# Changing a minibinder against bacterial thiol peroxidase

The target is a bacterial thiol peroxidase: MAEERKGAVTMRGNPMTLVGPELKPGQKAPGFTIVGKGLQPAGLDQFKGKVKVITTVPSLDTPVCDAETRRFNEEASKLPGDVQILSISMDLPFAQARWCGAAGVDKVTTLSDYRGAEFGQKYGALIKELHLLARAVFVVDKNDNVTYVEYVKEVAEHPNYEAALGAARKAAAA

The starting binder is a 64-residue miniprotein: GNNMSREEMIERIYDWLDENQAFTMTIEDLEEEQKDLFENSDYDYKEARDIAIEAKREWAIKFI

Folding the sequences together gives this model.
């Protein structure tokens, strides 16, 4: 039975339950197999040798998620070349691709957790009440160890971009 | 059975969620709340859960 963390985040001030463990810096990043471009399976192995900035959002079609992903896409061009930014949501891969095309986002890689919320459950980001992912950021180093974790307390608010990007640069320099 | 379309069921559940501002209601609780609607339909339990999830997502997304 998956752990349930009642009141771990809010949506417009309403308490929400996150399903799965709360990840901590220093632990090994859980492995996953979710859906990438062209309906191909995607997991950490595709990004071997890179620092992974893993962002989760409820849906790319909402204003804060849209703004967040555009911000990370802009920042990606300023990061070392061995940093990969991922955006994970319950959106279907087709919807993610359409969104990326319309937004001009080509430096952030989208992955879809739509089939069973495997990522959400393993990373403790699945909102039980919505069956959508909370807003979170994880930085995973080149050895697949977690070095930064943020579960954004209010889902409608932005993550700490400076802290996340700083953690990514630190991991890349190590 | 009942000939209400999937879309019509989603719309009715959406309207109920909106009227009641049911932010914290789990999918399981929503299924129970709407049991009469699903019992009068041709959808099995798995399909009913998927319909409830879709309605909750469509309703909640406007607040994010």
């Amino acid at each position: 039975m998956a752990e349930e963390r009642k009141g771990a985040v809010t949506m417009r001030g309403n308490p929400m339950t996150l399903v799965g463990p709360e990840l901590k810096p220093g632990q090994k990043a859980p492995g996953f197999t979710i859906v990438g471009k062209g309906l191909q399976p995607a997991g950490l192995d595709q990004f071997k040798g890179k620092v992974k900035v893993i962002t989760t959002v409820p849906s790319l079609d909402t204003p804060v998620c849209d703004a967040e992903t555009r911000r990370f896409n802009e920042e990606a061009s300023k990061l070392p070349g061995d940093v990969q930014i991922l955006s994970i949501s319950m959106d279907l891969p087709f919807a993610q691709a359409r969104w990326c095309g319309a937004a001009g986002v080509d430096k952030v890689t989208t992955l879809s957790d739509y089939r069973g919320a495997e990522f959400g459950q393993k990373y403790g980001a699945l909102i039980k009440e919505l069956h959508l992912l909370a807003r979170a950021v994880f930085v995973v180093d080149k050895n697949d160890n977690v070095t930064y974790v943020e579960y954004v307390k209010e889902v409608a608010e932005h993550p700490n971009y400076e802290a996340a990007l700083g953690a990514a640069r630190k991991a890349a320099a190590a | 059975g009942n000939n209400m379309s999937r879309e019509e069921m989603i719309e009715r559940i959406y309207d109920w969620l909106d009227e009641n501002q049911a932010f914290t209601m789990t999918i399981e609780d929503l299924e129970e709340e709407q049991k009469d609607l699903f019992e009068n339909s041709d959808y099995d339990y798995k399909e009913a859960r998927d319909i409830a999830i879709e309605a909750k997502r469509e309703w909640a997304i406007k607040f994010i």

The site combines a stretch of the target from Met11 to Met16, a patch around Pro58, Ser59 and Thr62, and a loop from Lys128 to Leu132. The binder meets it with a loop carrying Phe23, Thr24 and Thr26, and with its third helix and final residue, Ile53 through Ile64.

All structures here are computed, so read every effect on binding as a prediction rather than a measurement. Each design is built on and compared with the best one so far, called the template.

## Phe63Leu

The predicted effect of Phe63Leu is reduced affinity. The binder's Phe63, at the end of the third helix, hydrogen bonds through its backbone to the target's Arg12. Leucine has the same backbone, yet the variant cannot be placed reliably on the target. The original contact doesn't explain this, and the template keeps phenylalanine.

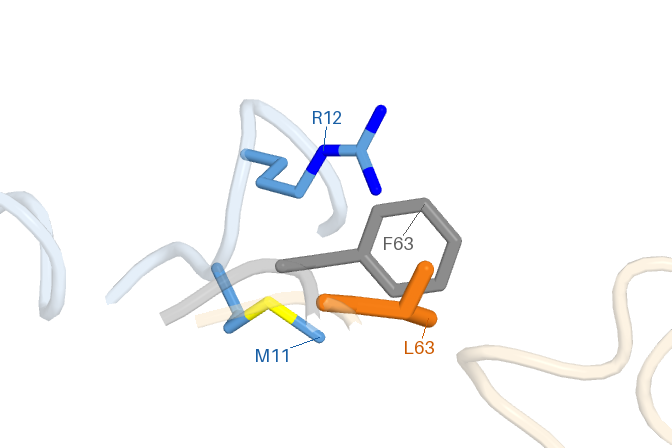
Phe63Leu near the target's Met11 and Arg12, with the old side chain in gray, the new one in orange and target residues in blue. The close-ups each come from a single predicted structure, whose polar contacts are dashed; a bond that most other predictions lack is treated as absent in the text.

## Thr26Lys

According to the prediction, the Thr26Lys variant binds far worse than the template. Thr26 rests against the target's Lys128, and with lysine in its place no dependable binding arrangement emerges. A long, positively charged side chain beside another lysine may be repelled, where the small, neutral threonine is not.

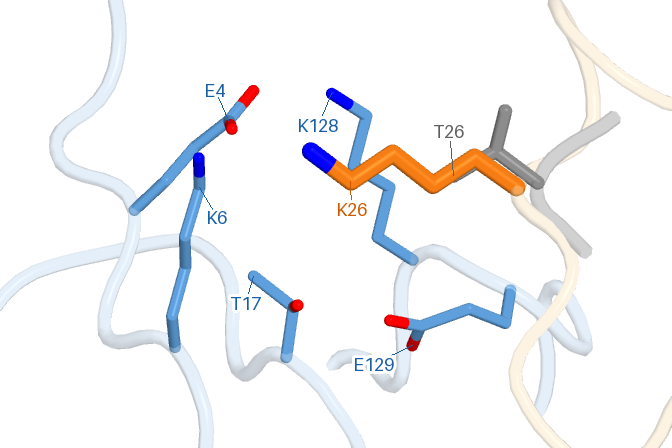
Thr26Lys with nearby target residues, including Thr17, Lys128 and Glu129.

## Thr24Ser

Thr24Ser seems to hurt predicted binding badly. The binder's Thr24 packs against the target's Pro15, while the serine variant has no well-defined position on the target. Serine keeps the hydroxyl but lacks threonine's methyl group, which may help to cover the proline ring or to hold the binder's loop in shape.

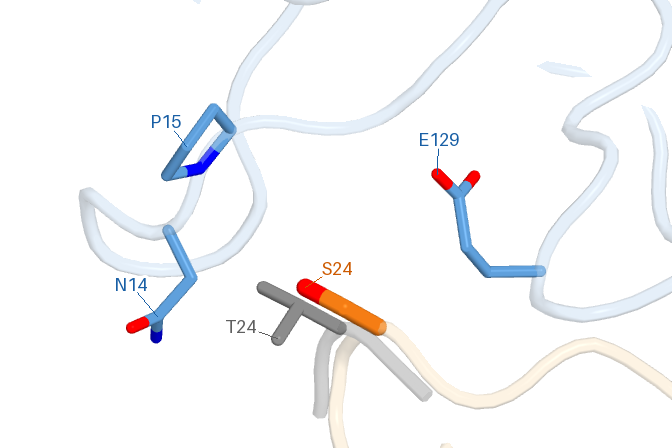
Thr24Ser beside the target's Asn14, Pro15 and Glu129.

## Arg57Lys

With Arg57Lys in place, the binder is expected to hold the target much more loosely. Arg57, on the third helix, hydrogen bonds to the target's His131, including its backbone, and lies against both His131 and Leu132. The lysine variant's placement is uncertain. Positive charge is preserved, so the shape and hydrogen-bonding geometry of the side chain's tip probably matter more.

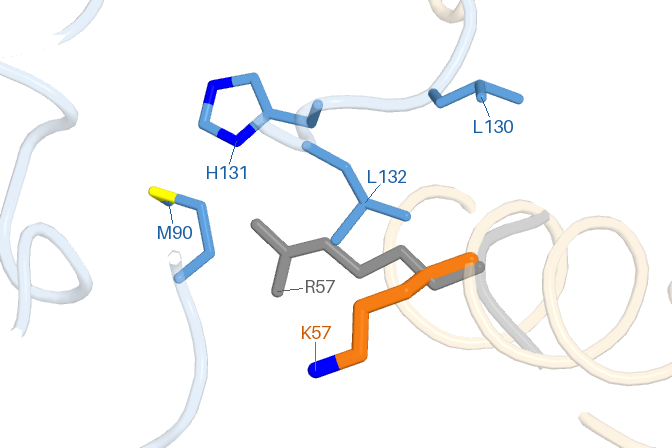
Arg57Lys laid onto the template's pose, near the target's Met90, Leu130, His131 and Leu132.

## Phe23Asn

Put simply, Phe23Asn makes the modelled binder stick far less tightly. The ring of Phe23 lies on the target's Met11 and Asn14, and the asparagine variant yields no convincing complex. A small polar amide is likely a poor substitute for that broad nonpolar surface. The starting sequence remains the template.

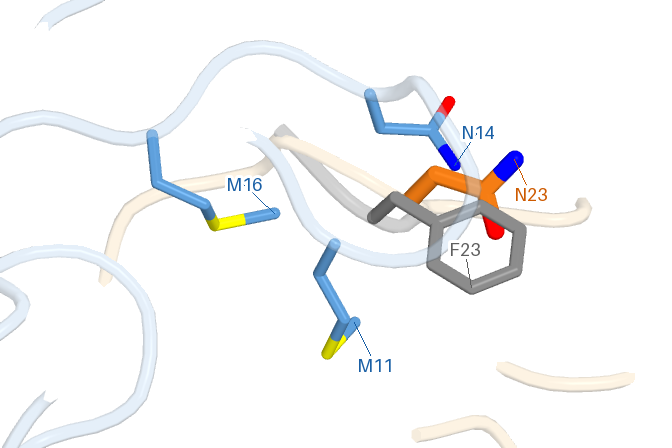
Phe23Asn superimposed on the template's pose, beside the target's Met11, Asn14 and Met16.

## Glu8Gln

Glu8Gln comes out as affinity-enhancing in the prediction. Position 8 is on the binder's first helix, and neither residue makes lasting contact with the target, so the contacts offer no explanation. Removing a negative charge from this acidic binder might help indirectly.

The change joins the template. In the updated model, the binder's Arg57 also touches the target's Met90, and Ile64 lies against Met11, Pro58 and Val155.

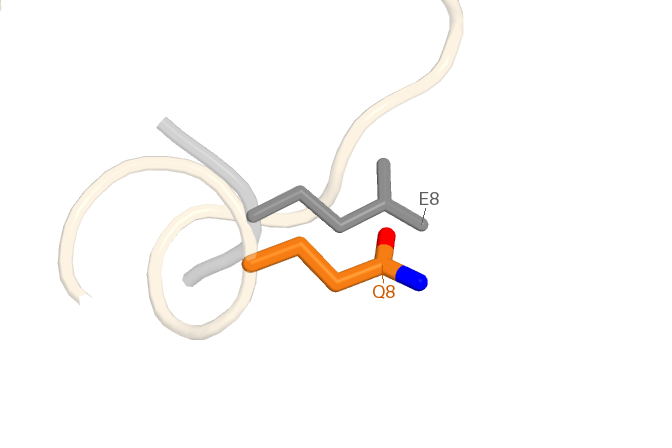
Glu8Gln, with no target residue close enough to be drawn.

## Phe23Ser/Arg57Tyr/Ile64Tyr

The prediction has Phe23Ser/Arg57Tyr/Ile64Tyr binding far worse than the template. No reliable pose remains to compare with the old contacts. Serine gives up the ring that covered the target's Met11 and Asn14, tyrosine replaces the flexible arginine that bonded to His131, and another tyrosine brings a bulky, polar-tipped ring to the nonpolar patch around Pro58. Any of these could be costly, and their effects cannot be separated.

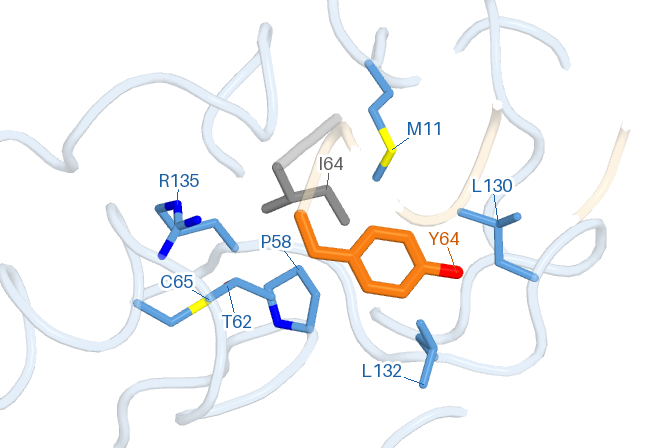
Ile64Tyr, one of this design's changes, among target residues including Met11, Pro58, Thr62 and Leu132.

## Phe23Ile/Arg57Gln/Ile64Leu

Phe23Ile/Arg57Gln/Ile64Leu looks like a large help to predicted binding. Ile23 stays on the target's Asn14 but no longer reaches Met11, which the binder's Phe63 now touches. Gln57 gives up Met90 and part of arginine's hydrogen bonding, while keeping the bond to the His131 backbone and the packing on Leu132. Leu64 retains Met11, Pro58 and Val155 and adds Thr62.

Glutamine, like arginine, ends in a flat group that donates hydrogen bonds, and leucine's different branching may fit the patch at Pro58 more closely. No single change can be credited, but all three go into the template.

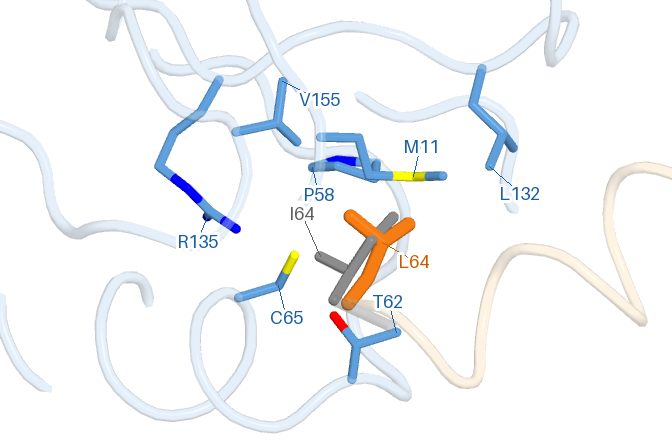
Ile64Leu, one of this design's changes, with target residues including Met11, Pro58, Thr62 and Val155.

## Thr24Glu

Once Thr24Glu is introduced, the computed grip on the target loosens. In this template, Thr24 only grazes the target's Asn14, Pro15, Met16 and Glu129. Glutamate settles onto Pro15, and the binder's Phe63 gains packing on Arg12, but its Ala60 loses Leu130. The longer side chain may nudge the binder aside, or its charge may sit poorly near Glu129. Threonine stays.

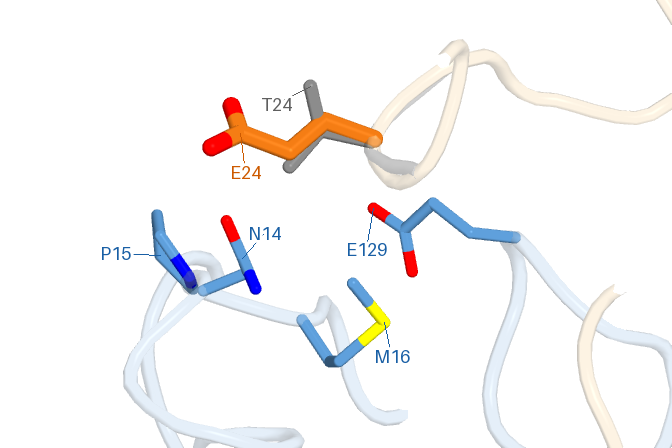
Thr24Glu near the target's Asn14, Pro15, Met16 and Glu129.

## Lys56Tyr

In short, Lys56Tyr is predicted to make the binder stick much less tightly. Lys56, on the third helix, hydrogen bonds to the backbone of the target's Glu129 and packs against Leu130. The tyrosine variant finds no clear docking position. A rigid ring probably cannot reproduce the way lysine's slender chain lies along the leucine while delivering a donor to the backbone.

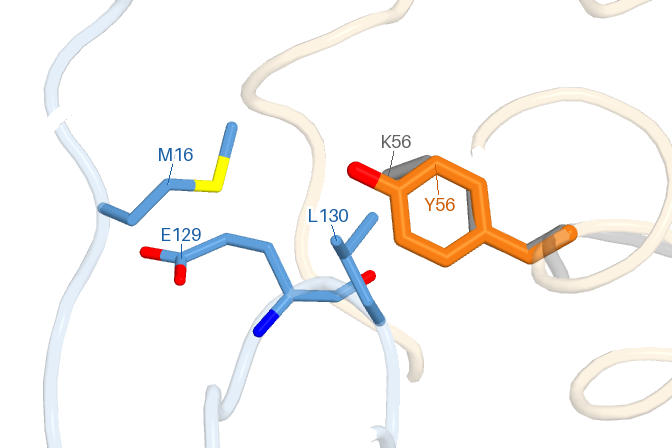
Lys56Tyr laid onto the template's pose, near the target's Met16, Glu129 and Leu130.

## Ile23Thr

The computed verdict on Ile23Thr is strongly affinity-reducing. Ile23 packs on the target's Asn14, whereas the threonine variant cannot be docked with confidence. Threonine branches like isoleucine but is smaller and carries a hydroxyl. Together with the asparagine result, this suggests that position 23 needs nonpolar bulk, even though its partner is polar.

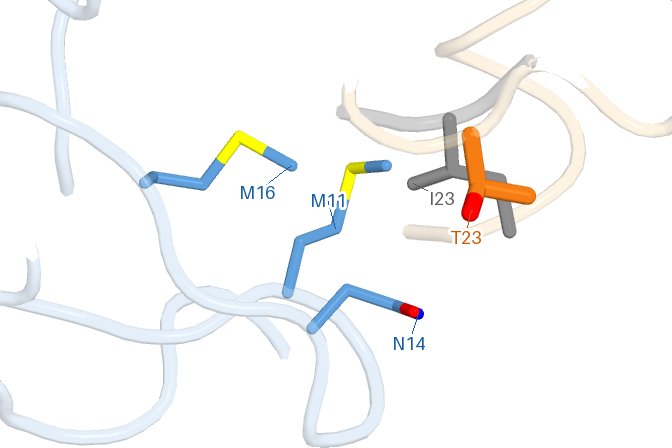
Ile23Thr superimposed on the template's pose, beside the target's Met11, Asn14 and Met16.

## Gln57Val

By the prediction, the Gln57Val variant binds far worse than the template. Valine still touches the target's Leu132, but its side chain cannot make glutamine's hydrogen bond to the His131 backbone. Elsewhere, the binder's Ala60 loses Leu130 and its Leu64 loses Val155. That hydrogen bond may help seat the whole end of the helix.

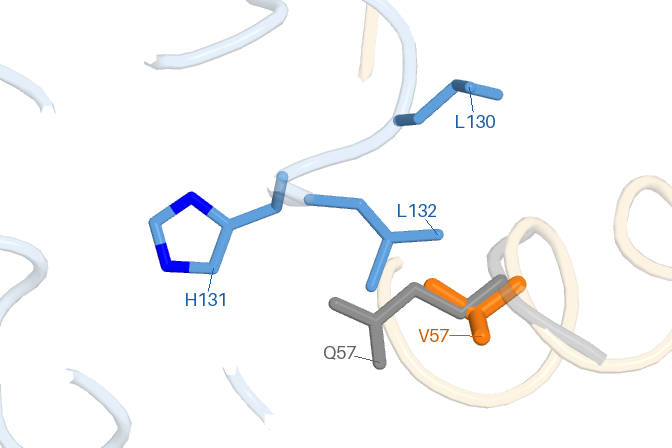
Gln57Val facing the target's Leu130, His131 and Leu132.

## Ile23Val

Ile23Val appears to hurt predicted binding. Valine keeps the contact with the target's Asn14, and the binder's Phe63 picks up Arg12, but Ala60 comes off Leu130 and Ile61 comes off Thr62. Losing one carbon in the loop may let the third helix shift. The setback is milder than with threonine, consistent with a preference for nonpolar side chains. The template keeps isoleucine.

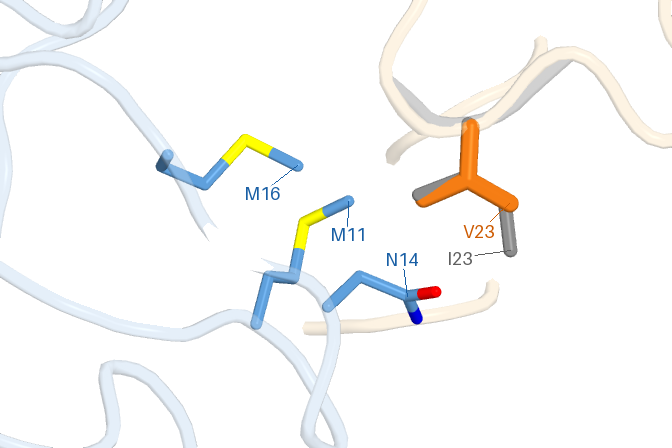
Ile23Val beside the target's Met11, Asn14 and Met16.

## Phe63Leu on the updated template

With Phe63Leu now adopted, the binder is expected to bind more tightly. Leu63 preserves both the packing on the target's Met11 and the backbone hydrogen bond to Arg12. The new contacts belong to the binder's Ile61, which reaches Ser59 and Leu132, perhaps because the smaller leucine lets the helix settle closer.

The same change lowered predicted binding in the starting sequence. Positions 8, 23, 57 and 64 have changed since, so its value seems to depend on that context. Leu63 is carried forward.

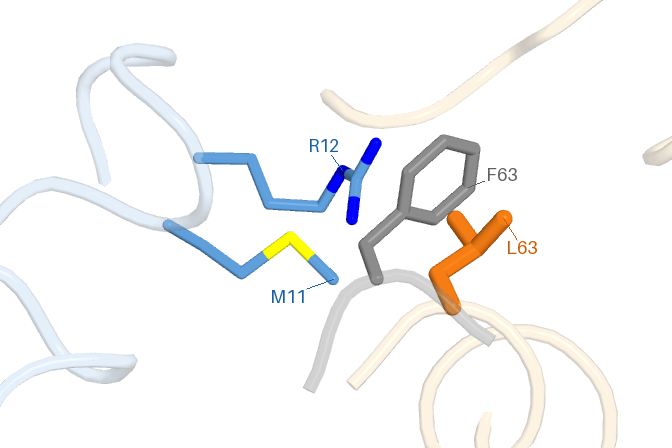
Phe63Leu in the updated template, beside the target's Met11 and Arg12.

## Lys56Arg

Plainly put, Lys56Arg makes the modelled binder stick far less tightly. Arginine keeps the hydrogen bond to the target's Glu129 backbone and the packing on Leu130, and adds packing on Glu129. The binder's Leu63 gains packing on Arg12, while Ile61 loses Leu132. These contacts hardly account for so large a drop, though arginine, like tyrosine, may be too bulky here.

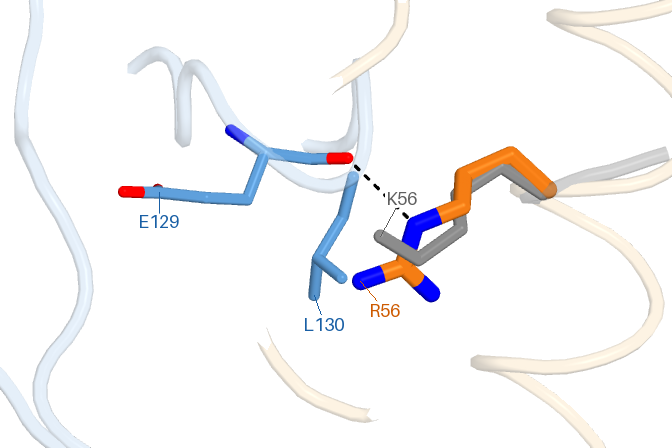
Lys56Arg against the target's Glu129 and Leu130.

## Ile23Leu/Lys56Phe/Gln57Leu

Ile23Leu/Lys56Phe/Gln57Leu is predicted to be strongly affinity-reducing. The variant has no trustworthy bound pose. Leucine alters the shape presented to the target's Asn14, while the other changes remove the side-chain donors that reached the backbones of Glu129 and His131. Losing those bonds is a plausible cause, but this design cannot say whether Leu23 alone would be tolerated.

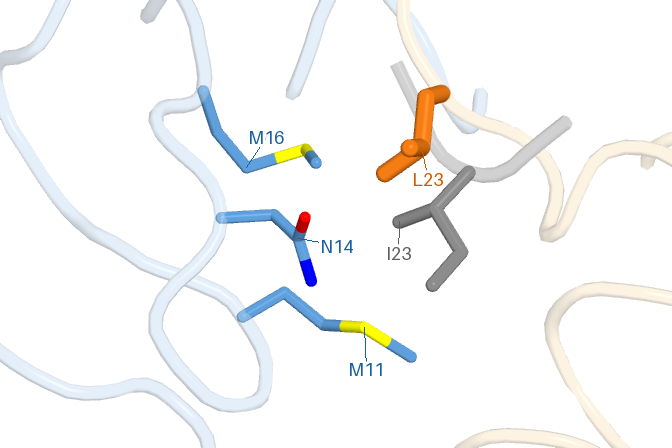
Ile23Leu, one of this design's changes, laid onto the template's pose near the target's Met11, Asn14 and Met16.

## Ile27Val/Gln57Leu/Leu64Phe

According to the model, Ile27Val/Gln57Leu/Leu64Phe binds far worse than the template. Its position on the target is unresolved. Ile27, on the second helix, only brushes the target's Lys128 and Glu129. Leucine at 57 again removes the donor for the His131 backbone, and phenylalanine may crowd the space Leu64 fills among Met11, Pro58, Thr62, Val155 and Ala156. The blame cannot be assigned to one change, and none is kept.

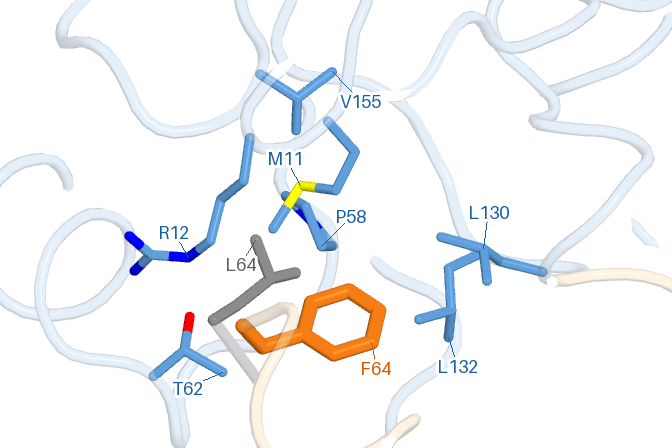
Leu64Phe, one of this design's changes, among target residues including Met11, Pro58, Thr62 and Val155.

## What this target wants from a binder

The best design carries Glu8Gln/Phe23Ile/Arg57Gln/Phe63Leu/Ile64Leu. It has a confidently modelled interface and is predicted to bind far better than the starting binder.

Its sequence is: GNNMSREQMIERIYDWLDENQAITMTIEDLEEEQKDLFENSDYDYKEARDIAIEAKQEWAIKLL

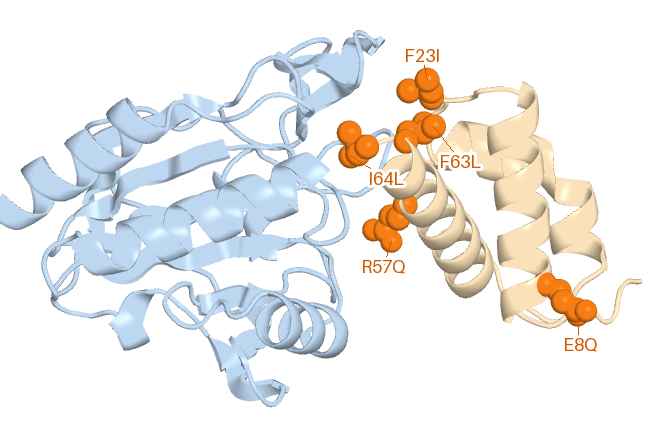
The final complex, with the target in pale blue, the binder in pale orange and the side chains that differ from the start as orange spheres.

The predictions favor a third helix that hydrogen bonds to the backbone of the target's loop, with a slender lysine at 56 for Glu129 and a glutamine at 57 for His131. Around these, the binder's Ile53 packs on His131, Ala60 on Leu130, and Ile61 on Ser59, Thr62 and Leu132.

They also favor medium-sized aliphatic side chains nearby: Leu64 in the patch around the target's Pro58, Ile23 against Asn14 and, in this context, Leu63 on Met11. The support for Gln57, Leu64 and Ile23 over the original residues comes from a combined change. Threonine remains the preferred choice among those tried at 24 and 26, as does glutamine at 8, away from the interface.

The models argue against smaller or polar residues at 23, serine or glutamate at 24, lysine at 26, bulkier residues at 56, and lysine or valine at 57. Aromatic rings at 64 are suspect too, although they appear only alongside other changes.